User: The target is an Immunity protein 35 domain-containing protein from Mycolicibacter: MSHASAVRGAPIDPELDTVLAEHGWILVDREGWSDTYDWPPSESDTTGDVTYLIITQPVPPLRTCPYRLCLVDGERLLYSTSDALVADLDAIEAYRFQRDKANREPPLNVFVHAALR

The starting design is a 77-residue minibinder: SEEEGIEIFKFFMKLDKDEFVEYLQKNEDKLEEYKKLLEELREIYKNSKDKKFRKRIEFYIDLIAEFLEKIKEEEKQ

Here is the predicted structure of the unmutated complex.
């Protein structure tokens, strides 16, 4: 087992990778042109799901958002820049699964508007 | 079908970024069909223990949907 687990490819976003690691996000997958990070503190007792982030290499001819955040309840937040994601990071990390989604406070929905900036 | 969705997913998993973009551009007339096949696969597996599989399906659904929206915006221009 001399080389099995220690070597990984370079992060797509090295500065964000450092921030995520410092906060406790776990890199769970690196597939060619995407990195996937899980946020374990968000794990739902009901579903076993977690909040996760997929970062892709930029694709300038397409208006894709390279930072794709999926909250533990399935809500998706799309960011075009890491700065926009980081601005919401505290709220993202605090978010927990809410069984009665109809009563959820609307502040997280504001992230969608800001993320598209 | 589930079998068709699985084969489309496996095909997308093999492409790098440039190959994926080229594929989308060349197969514009089929993209809505592929999106539907992947959405069917997601529904089959949404409670699956294979979280990586489900996350990758959702990833490809999102990229195809964004490309379709770009095409629709260009047609309105």
């Amino acid at each position: 087992m001399s080389h099995a687990s220690a070597v990984r490819g370079a992060p797509i976003d090295p500065e964000l990778d450092t921030v995520l690691a410092e906060h406790g996000w776990i890199l769970v997958d690196r597939e060619g042109w995407s990195d996937t990070y899980d946020w374990p503190p968000s794990e739902s007792d009901t579903t076993g799901d977690v909040t996760y982030l997929i970062i892709t290499q930029p694709v300038p001819p397409l208006r894709t958002c390279p930072y794709r955040l999926c909250l533990v309840d399935g809500e998706r937040l799309l960011y075009s820049t890491s700065d926009a994601l980081v601005a919401d990071l505290d709220a993202i990390e605090a978010y927990r699964f809410q069984r009665d989604k109809a009563n959820r406070e609307p502040p997280l929905n504001v992230f969608v508007h800001a993320a598209l900036r | 079908s589930e079998e068709e969705g699985i084969e489309i997913f496996k095909f997308f998993m093999k492409l790098d970024k440039d190959e994926f973009v080229e594929y989308l551009q060349k197969n514009e007339d089929k993209l809505e069909e592929y999106k539907k096949l992947l959405e069917e696969l997601r529904e089959i597996y949404k409670n699956s223990k294979d979280k990586k599989f489900r996350k990758r399906i959702e990833f490809y659904i999102d990229l195809i949907a964004e490309f379709l929206e770009k095409i629709k915006e260009e047609e309105k221009q």

Where do they meet?

Expert: The binder's fourth helix lies across the target's strands and loops. There the target offers a nonpolar patch around Trp33 and Ile54, acidic Asp29, Asp38 and Asp49, basic Arg68 and Arg76, and a loop carrying Pro61 and Leu62. All structures and binding outcomes here are computed, not measured. Each variant is compared with the parent, the best design so far.

User: Should I prioritize R56K/F59K when choosing which binders to make?

Expert: No, predicted binding falls sharply. In the parent, binder Arg56 hydrogen-bonds to target Ser34, and binder Phe59 rests against target Trp33, Ile54 and Thr56. The variant cannot be placed reliably. Burying a charge in that patch may be costly, but the changes aren't separated.

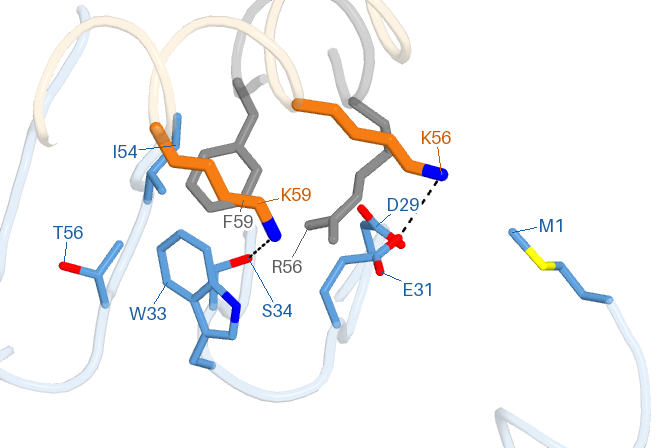
F59K and R56K near target Trp33, Ser34 and Ile54, with old side chains gray, new ones orange and target residues blue. Each close-up shows one of several predicted models, with close polar atoms joined by dashes; the text follows the consensus of the predictions, so the two can differ.

User: Good or bad for binding: R56Y/L63Q/E66I?

Expert: Very bad, by prediction. The changes remove side chains that reach target Ser34, Trp33 and Arg68, through a hydrogen bond, nonpolar contact and a salt bridge respectively. The variant's position is too uncertain to show what replaces them.

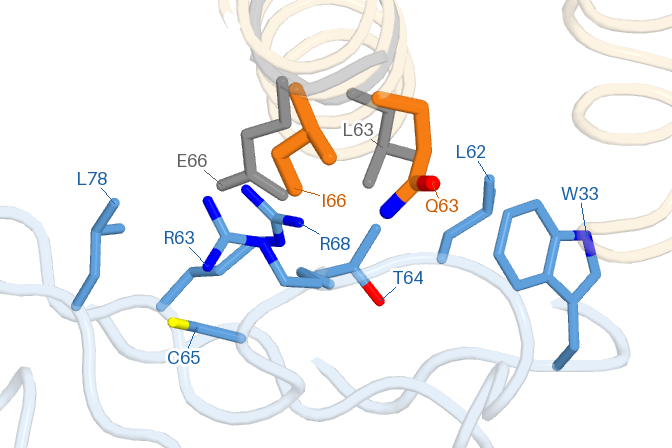
E66I and L63Q laid onto the parent's pose, near target Trp33, Leu62 and Arg68.

User: In what direction, if any, would R54S/F59Q move binding?

Expert: Downward, in the prediction. Serine cannot reproduce binder Arg54's salt bridge to target Asp49, and glutamine is a polar substitute for the ring against target Trp33. Either loss could matter, though no dependable arrangement emerges.

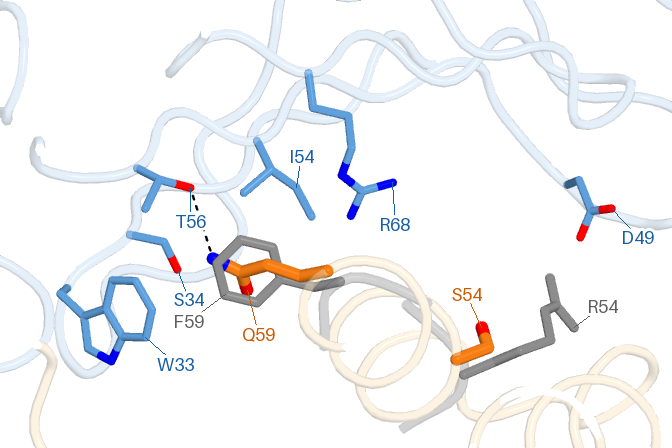
F59Q and R54S with target Trp33, Asp49 and Ile54.

User: Does Y60N/K70Y deserve priority?

Expert: Yes, predicted binding rises, and this becomes the parent. Binder Tyr60 only grazes target Trp33, and its replacement makes no lasting contact. Binder Tyr70 meets target Pro61 as the lysine does, and an aromatic face may suit proline better, though neither change is isolated. Binder Lys17 loses its hydrogen bond to the backbone of target Pro58.

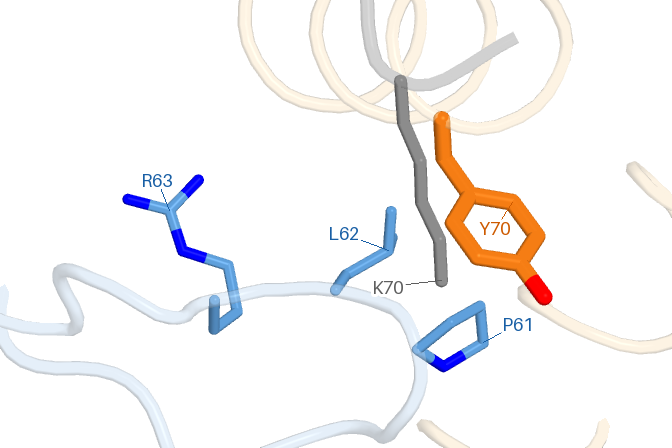
K70Y beside target Pro61, Leu62 and Arg63.

User: Is K17G/K55D good or bad for binding?

Expert: Bad, as modelled. In helix 2, binder Gly17 trades packing against target Trp33 and Gln57 for a backbone hydrogen bond to the latter. Binder Asp55 hydrogen-bonds to target Tyr52 but gives up the lysine's salt bridge to target Asp38. The binder shifts, and the new contacts apparently don't repay the losses.

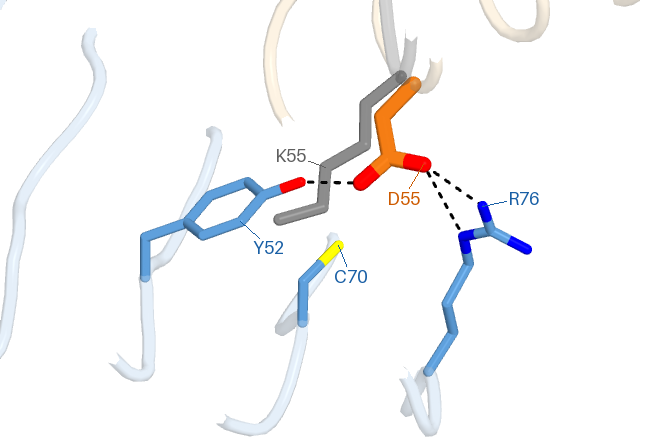
K55D near target Tyr52 and Arg76, with the old binder laid onto the new pose.

User: Which way would E58R/E66L move binding?

Expert: Steeply downward, in the prediction, with no trustworthy placement. In this parent, binder Glu58 pairs with target Arg76, so an arginine there might be repelled. Binder Glu66 only brushes target Leu62, Thr64 and Arg68, and its share of the loss is unclear.

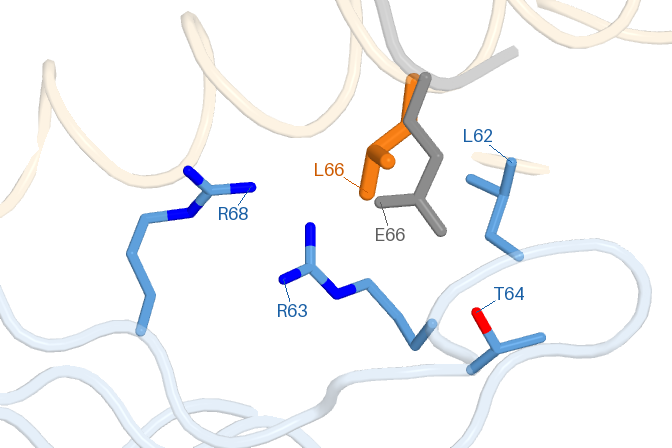
E66L laid onto the parent's pose, near target Leu62, Thr64 and Arg68.

User: Should I prioritize K55D/F59I?

Expert: Yes, binding is expected to rise, and both changes carry forward. The binder shifts, and its Asp55, lacking the lysine's link to target Asp38, forms salt bridges with target Arg68 and Arg76 while hydrogen-bonding to target Tyr52. Binder Ile59 keeps contact with target Trp33 and Ile54 and adds Arg68. Binder Phe12, Met13 and Leu15 also engage that tryptophan. Since K55D loses alongside K17G, its value seems to depend on context; perhaps the smaller isoleucine lets the aspartate reach the arginines.

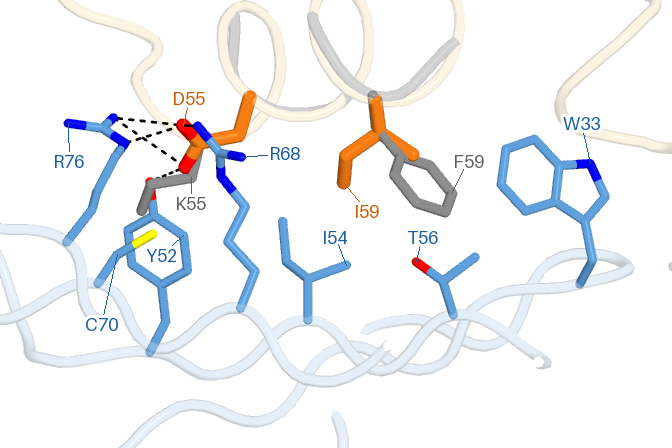
K55D and F59I near target Trp33, Tyr52, Arg68 and Arg76, with the old binder laid onto the new pose.

User: Good or bad: R56H/L68I?

Expert: Bad for predicted binding. Binder His56 keeps the hydrogen bond to target Thr36 and touches target Ile54, but lacks the arginine's salt bridge to target Asp29, a plausible cost. Binder position 68 has no persistent target contact either way, though it could act through the fold.

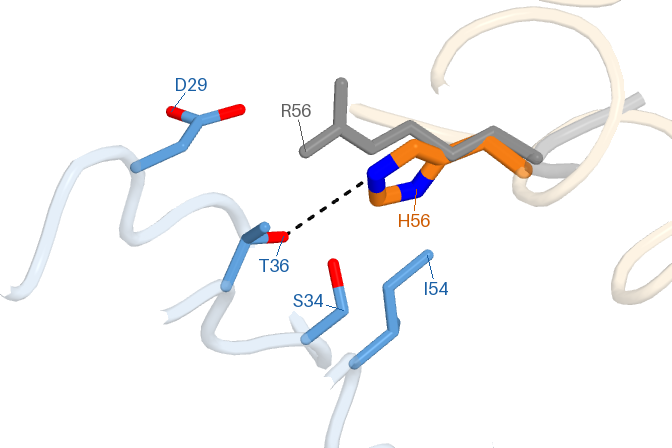
R56H among target Asp29, Ser34, Thr36 and Ile54.

User: In what direction would F12L/K52R/R56E take binding?

Expert: Far downward, as computed. Binder Glu56 puts a negative charge near target Asp29, probably turning attraction into repulsion. Binder Leu12, in helix 1, loses the backbone hydrogen bond to target Trp33, while binder Arg52 preserves the salt bridge to target Asp38. Binder Asp55 also loses its bridge to target Arg68.

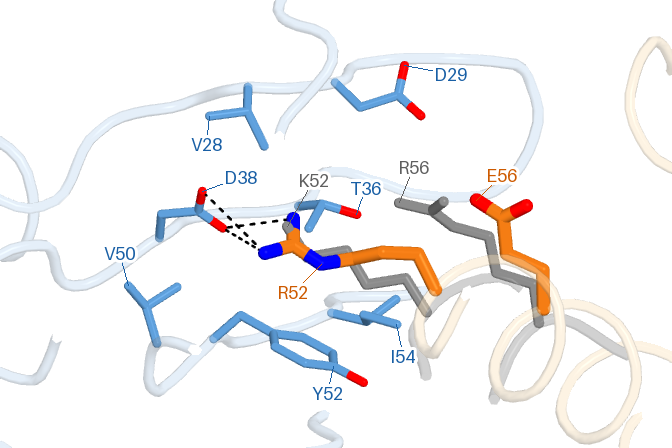
K52R and R56E near target Asp29, Asp38 and Tyr52.

User: Is K52N/R56K worth prioritizing?

Expert: No, predicted binding drops a long way. Binder Lys56 still pairs with target Asp29, though without the hydrogen bond to target Thr36. The short, neutral binder Asn52 loses the salt bridge to target Asp38 and only skims the surface. That may be the main cost, but the bridge from binder Asp55 to target Arg68 disappears too.

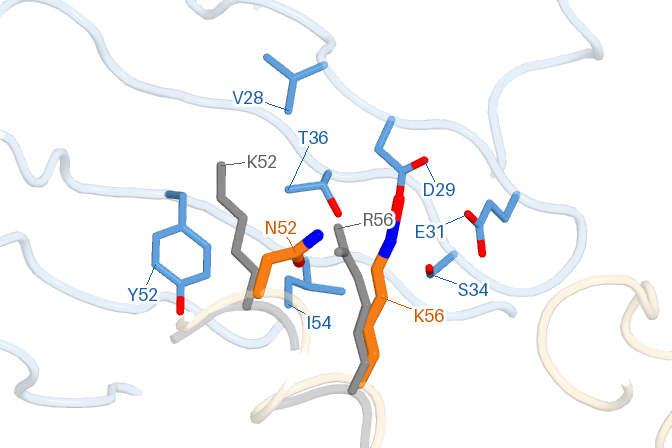
K52N and R56K with target Asp29, Thr36, Tyr52 and Ile54.

User: Would L15F/K17A/E66F be good or bad?

Expert: Bad for binding, the prediction says. In a binder loop, Phe15 loses the leucine's backbone hydrogen bonding to target Trp33. Binder Ala17 keeps target Gln57 but lets go of Val59. Binder Phe66 lies against target Leu62 and Thr64, yet cannot supply the glutamate's hydrogen bonds to that loop. Added bulk seems a poor exchange for those polar links.

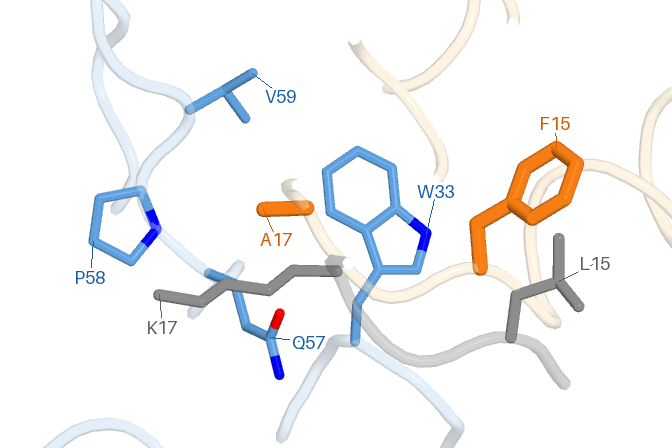
K17A and L15F near target Trp33, Gln57 and Val59.

User: Which way does binding go with M13E/I59F?

Expert: Downward, as modelled. Binder Met13 and Ile59 both touch target Trp33, and neither replacement does: the glutamate has no stable partner, and the phenylalanine sits against target Thr56 and Arg68. Backbone hydrogen bonds from binder Phe12 and Leu15 to the tryptophan also go, suggesting that these contacts support one another.

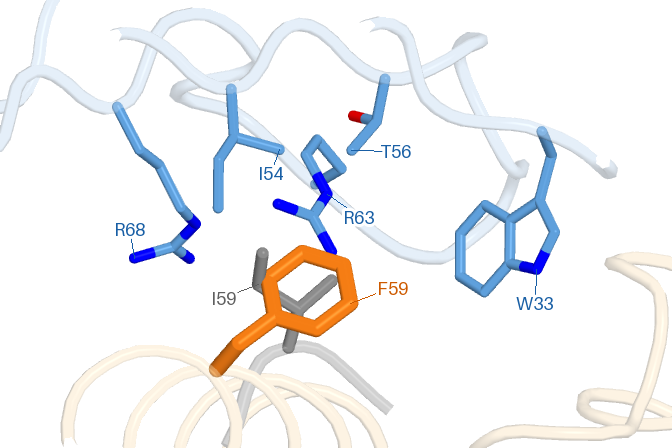
I59F among target Trp33, Ile54, Thr56 and Arg68.

User: Should I prioritize K17G/K51R/R56H?

Expert: Yes, predicted binding rises, making this the parent. Binder His56 leaves target Asp29 and Thr36 to lean on Trp33 and hydrogen-bond to Ser34. Binder Arg51 pairs with target Asp38 instead of Asp49, and binder Gly17 swaps side-chain packing for a backbone hydrogen bond to target Gln57. Binder Phe20, Val21 and Leu63 gain contact with target Leu62. K17G and R56H each also appear in a losing variant, so the combination may matter, but nothing isolates K51R.

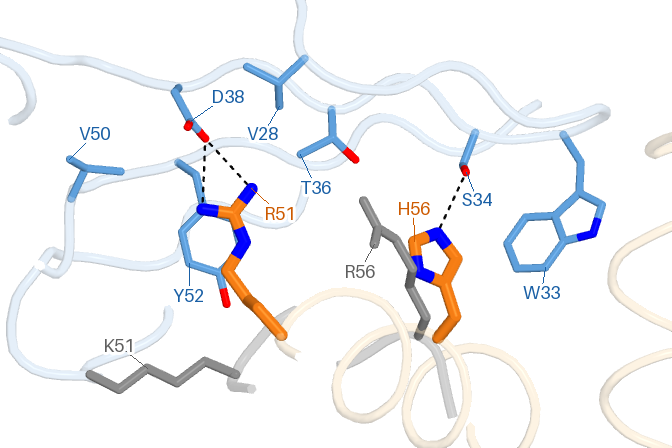
K51R and R56H with target Trp33, Ser34, Asp38 and Tyr52.

User: Good or bad for binding: D18T/E58D?

Expert: Bad, by prediction. Binder position 18 stays at the fringe near target Val59, while binder Asp58 turns a faint contact with target Arg76 into a salt bridge. Binder Phe20 loses target Leu62, but the contacts don't clearly explain the decline.

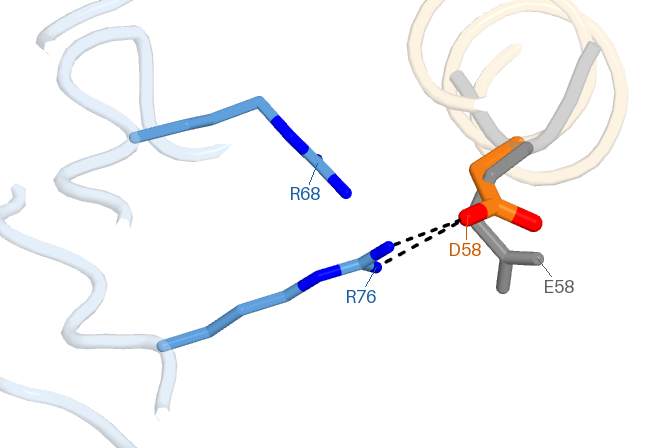
E58D beside target Arg68 and Arg76.

User: In what direction, if any, would L63W move binding?

Expert: Upward, in the prediction, and the change is kept. Binder Trp63 retains the leucine's contacts with target Trp33 and Leu62 and extends to Thr64. As the only change, it earns the credit, probably because its broad ring fills more of the space between the target's tryptophan and loop.

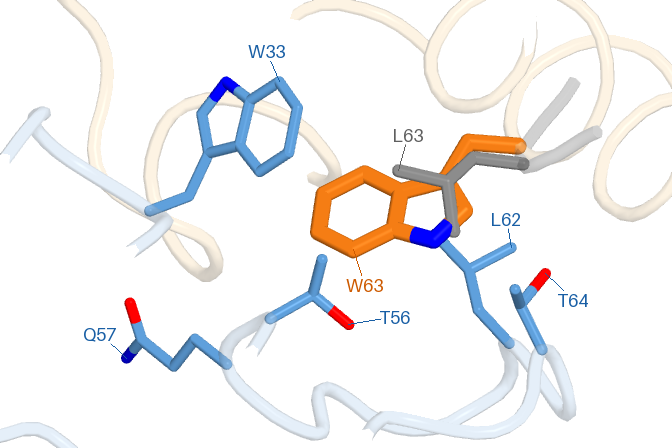
L63W among target Trp33, Leu62 and Thr64.

User: Should Q25M/L38I be a priority?

Expert: No, expected binding falls sharply. Binder positions 25 and 38, in helices 2 and 3, make no consistent target contact before or after. Binder Arg51, which in this parent reaches target Asp49 and the backbone of Leu71 and Val72, switches to target Asp38. Altered helix packing is conceivable, but direct contacts don't account for so large a loss.

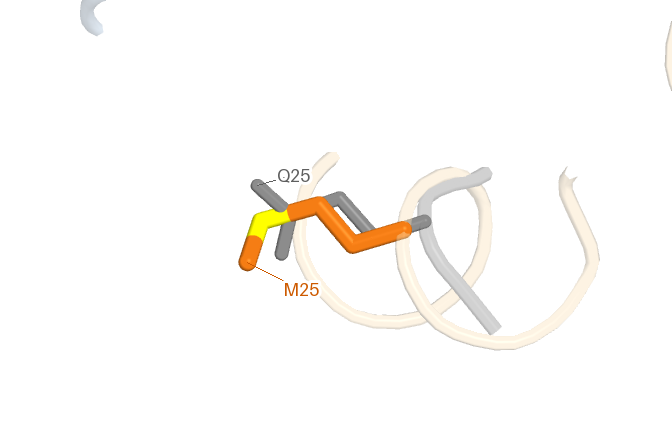
Q25M, with no target residue close enough to be drawn.

User: Is H56S/W63T/E66Y good or bad?

Expert: Very bad for predicted binding, and the variant's placement is unresolved. Binder His56 and Trp63 both contact target Trp33, so smaller residues probably leave it less covered. Tyrosine also removes binder Glu66's carboxylate, which hydrogen-bonds to target Arg63 and Thr64.

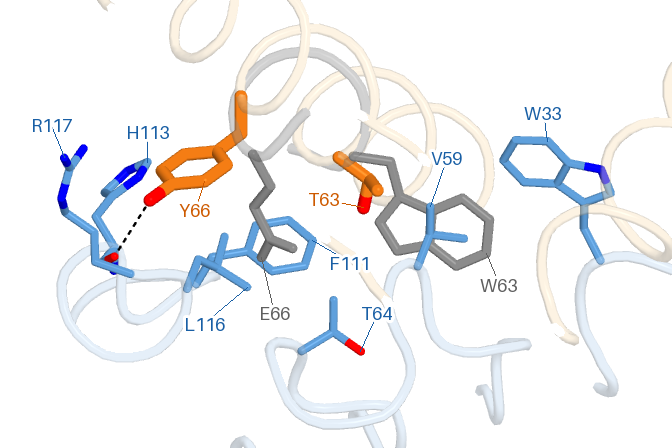
E66Y and W63T with target Trp33, Val59 and Thr64.

User: Which design comes out best overall?

Expert: The one carrying K17G/K51R/K55D/R56H/F59I/Y60N/L63W/K70Y. Its interface is confidently modelled, and it is predicted to bind far better than the start.

Its sequence is: SEEEGIEIFKFFMKLDGDEFVEYLQKNEDKLEEYKKLLEELREIYKNSKDRKFRDHIEINIDWIAEFLEYIKEEEKQ

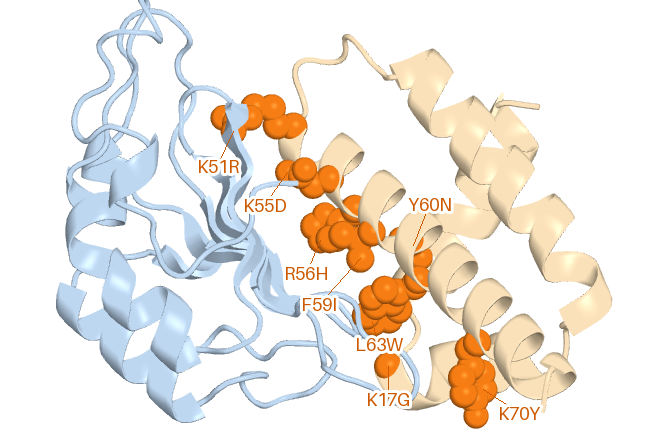
The whole final complex, target pale blue and binder pale orange, with side chains that differ from the start as orange spheres.

User: What does this target want from a binder?

Expert: The predictions favor surrounding target Trp33 with binder Met13, His56, a branched nonpolar Ile59 and a large aromatic Trp63, backed by main-chain hydrogen bonds from binder Phe12 and Leu15. Only L63W is tested alone, so the other preferences are inferred from combinations and contacts.

Along the target loop from Val59 to Thr64, they favor nonpolar or aromatic side chains at binder positions 21, 67 and 70, with a glutamate at 66 to accept hydrogen bonds. Near target Tyr52, they favor matched charges: positive binder residues at 51 and 52 for target Asp49 and Asp38, and a negative one at 55, accompanied by Ile59, for target Arg68 and Arg76.

On the binder, they argue against polar side chains at 59 or 63, acids at 13 or 56, removing the charge at 52, reversing it at 58, and replacing Glu66 with a nonpolar or aromatic residue. They also advise caution away from the interface, where even mild-looking changes can carry a large predicted cost.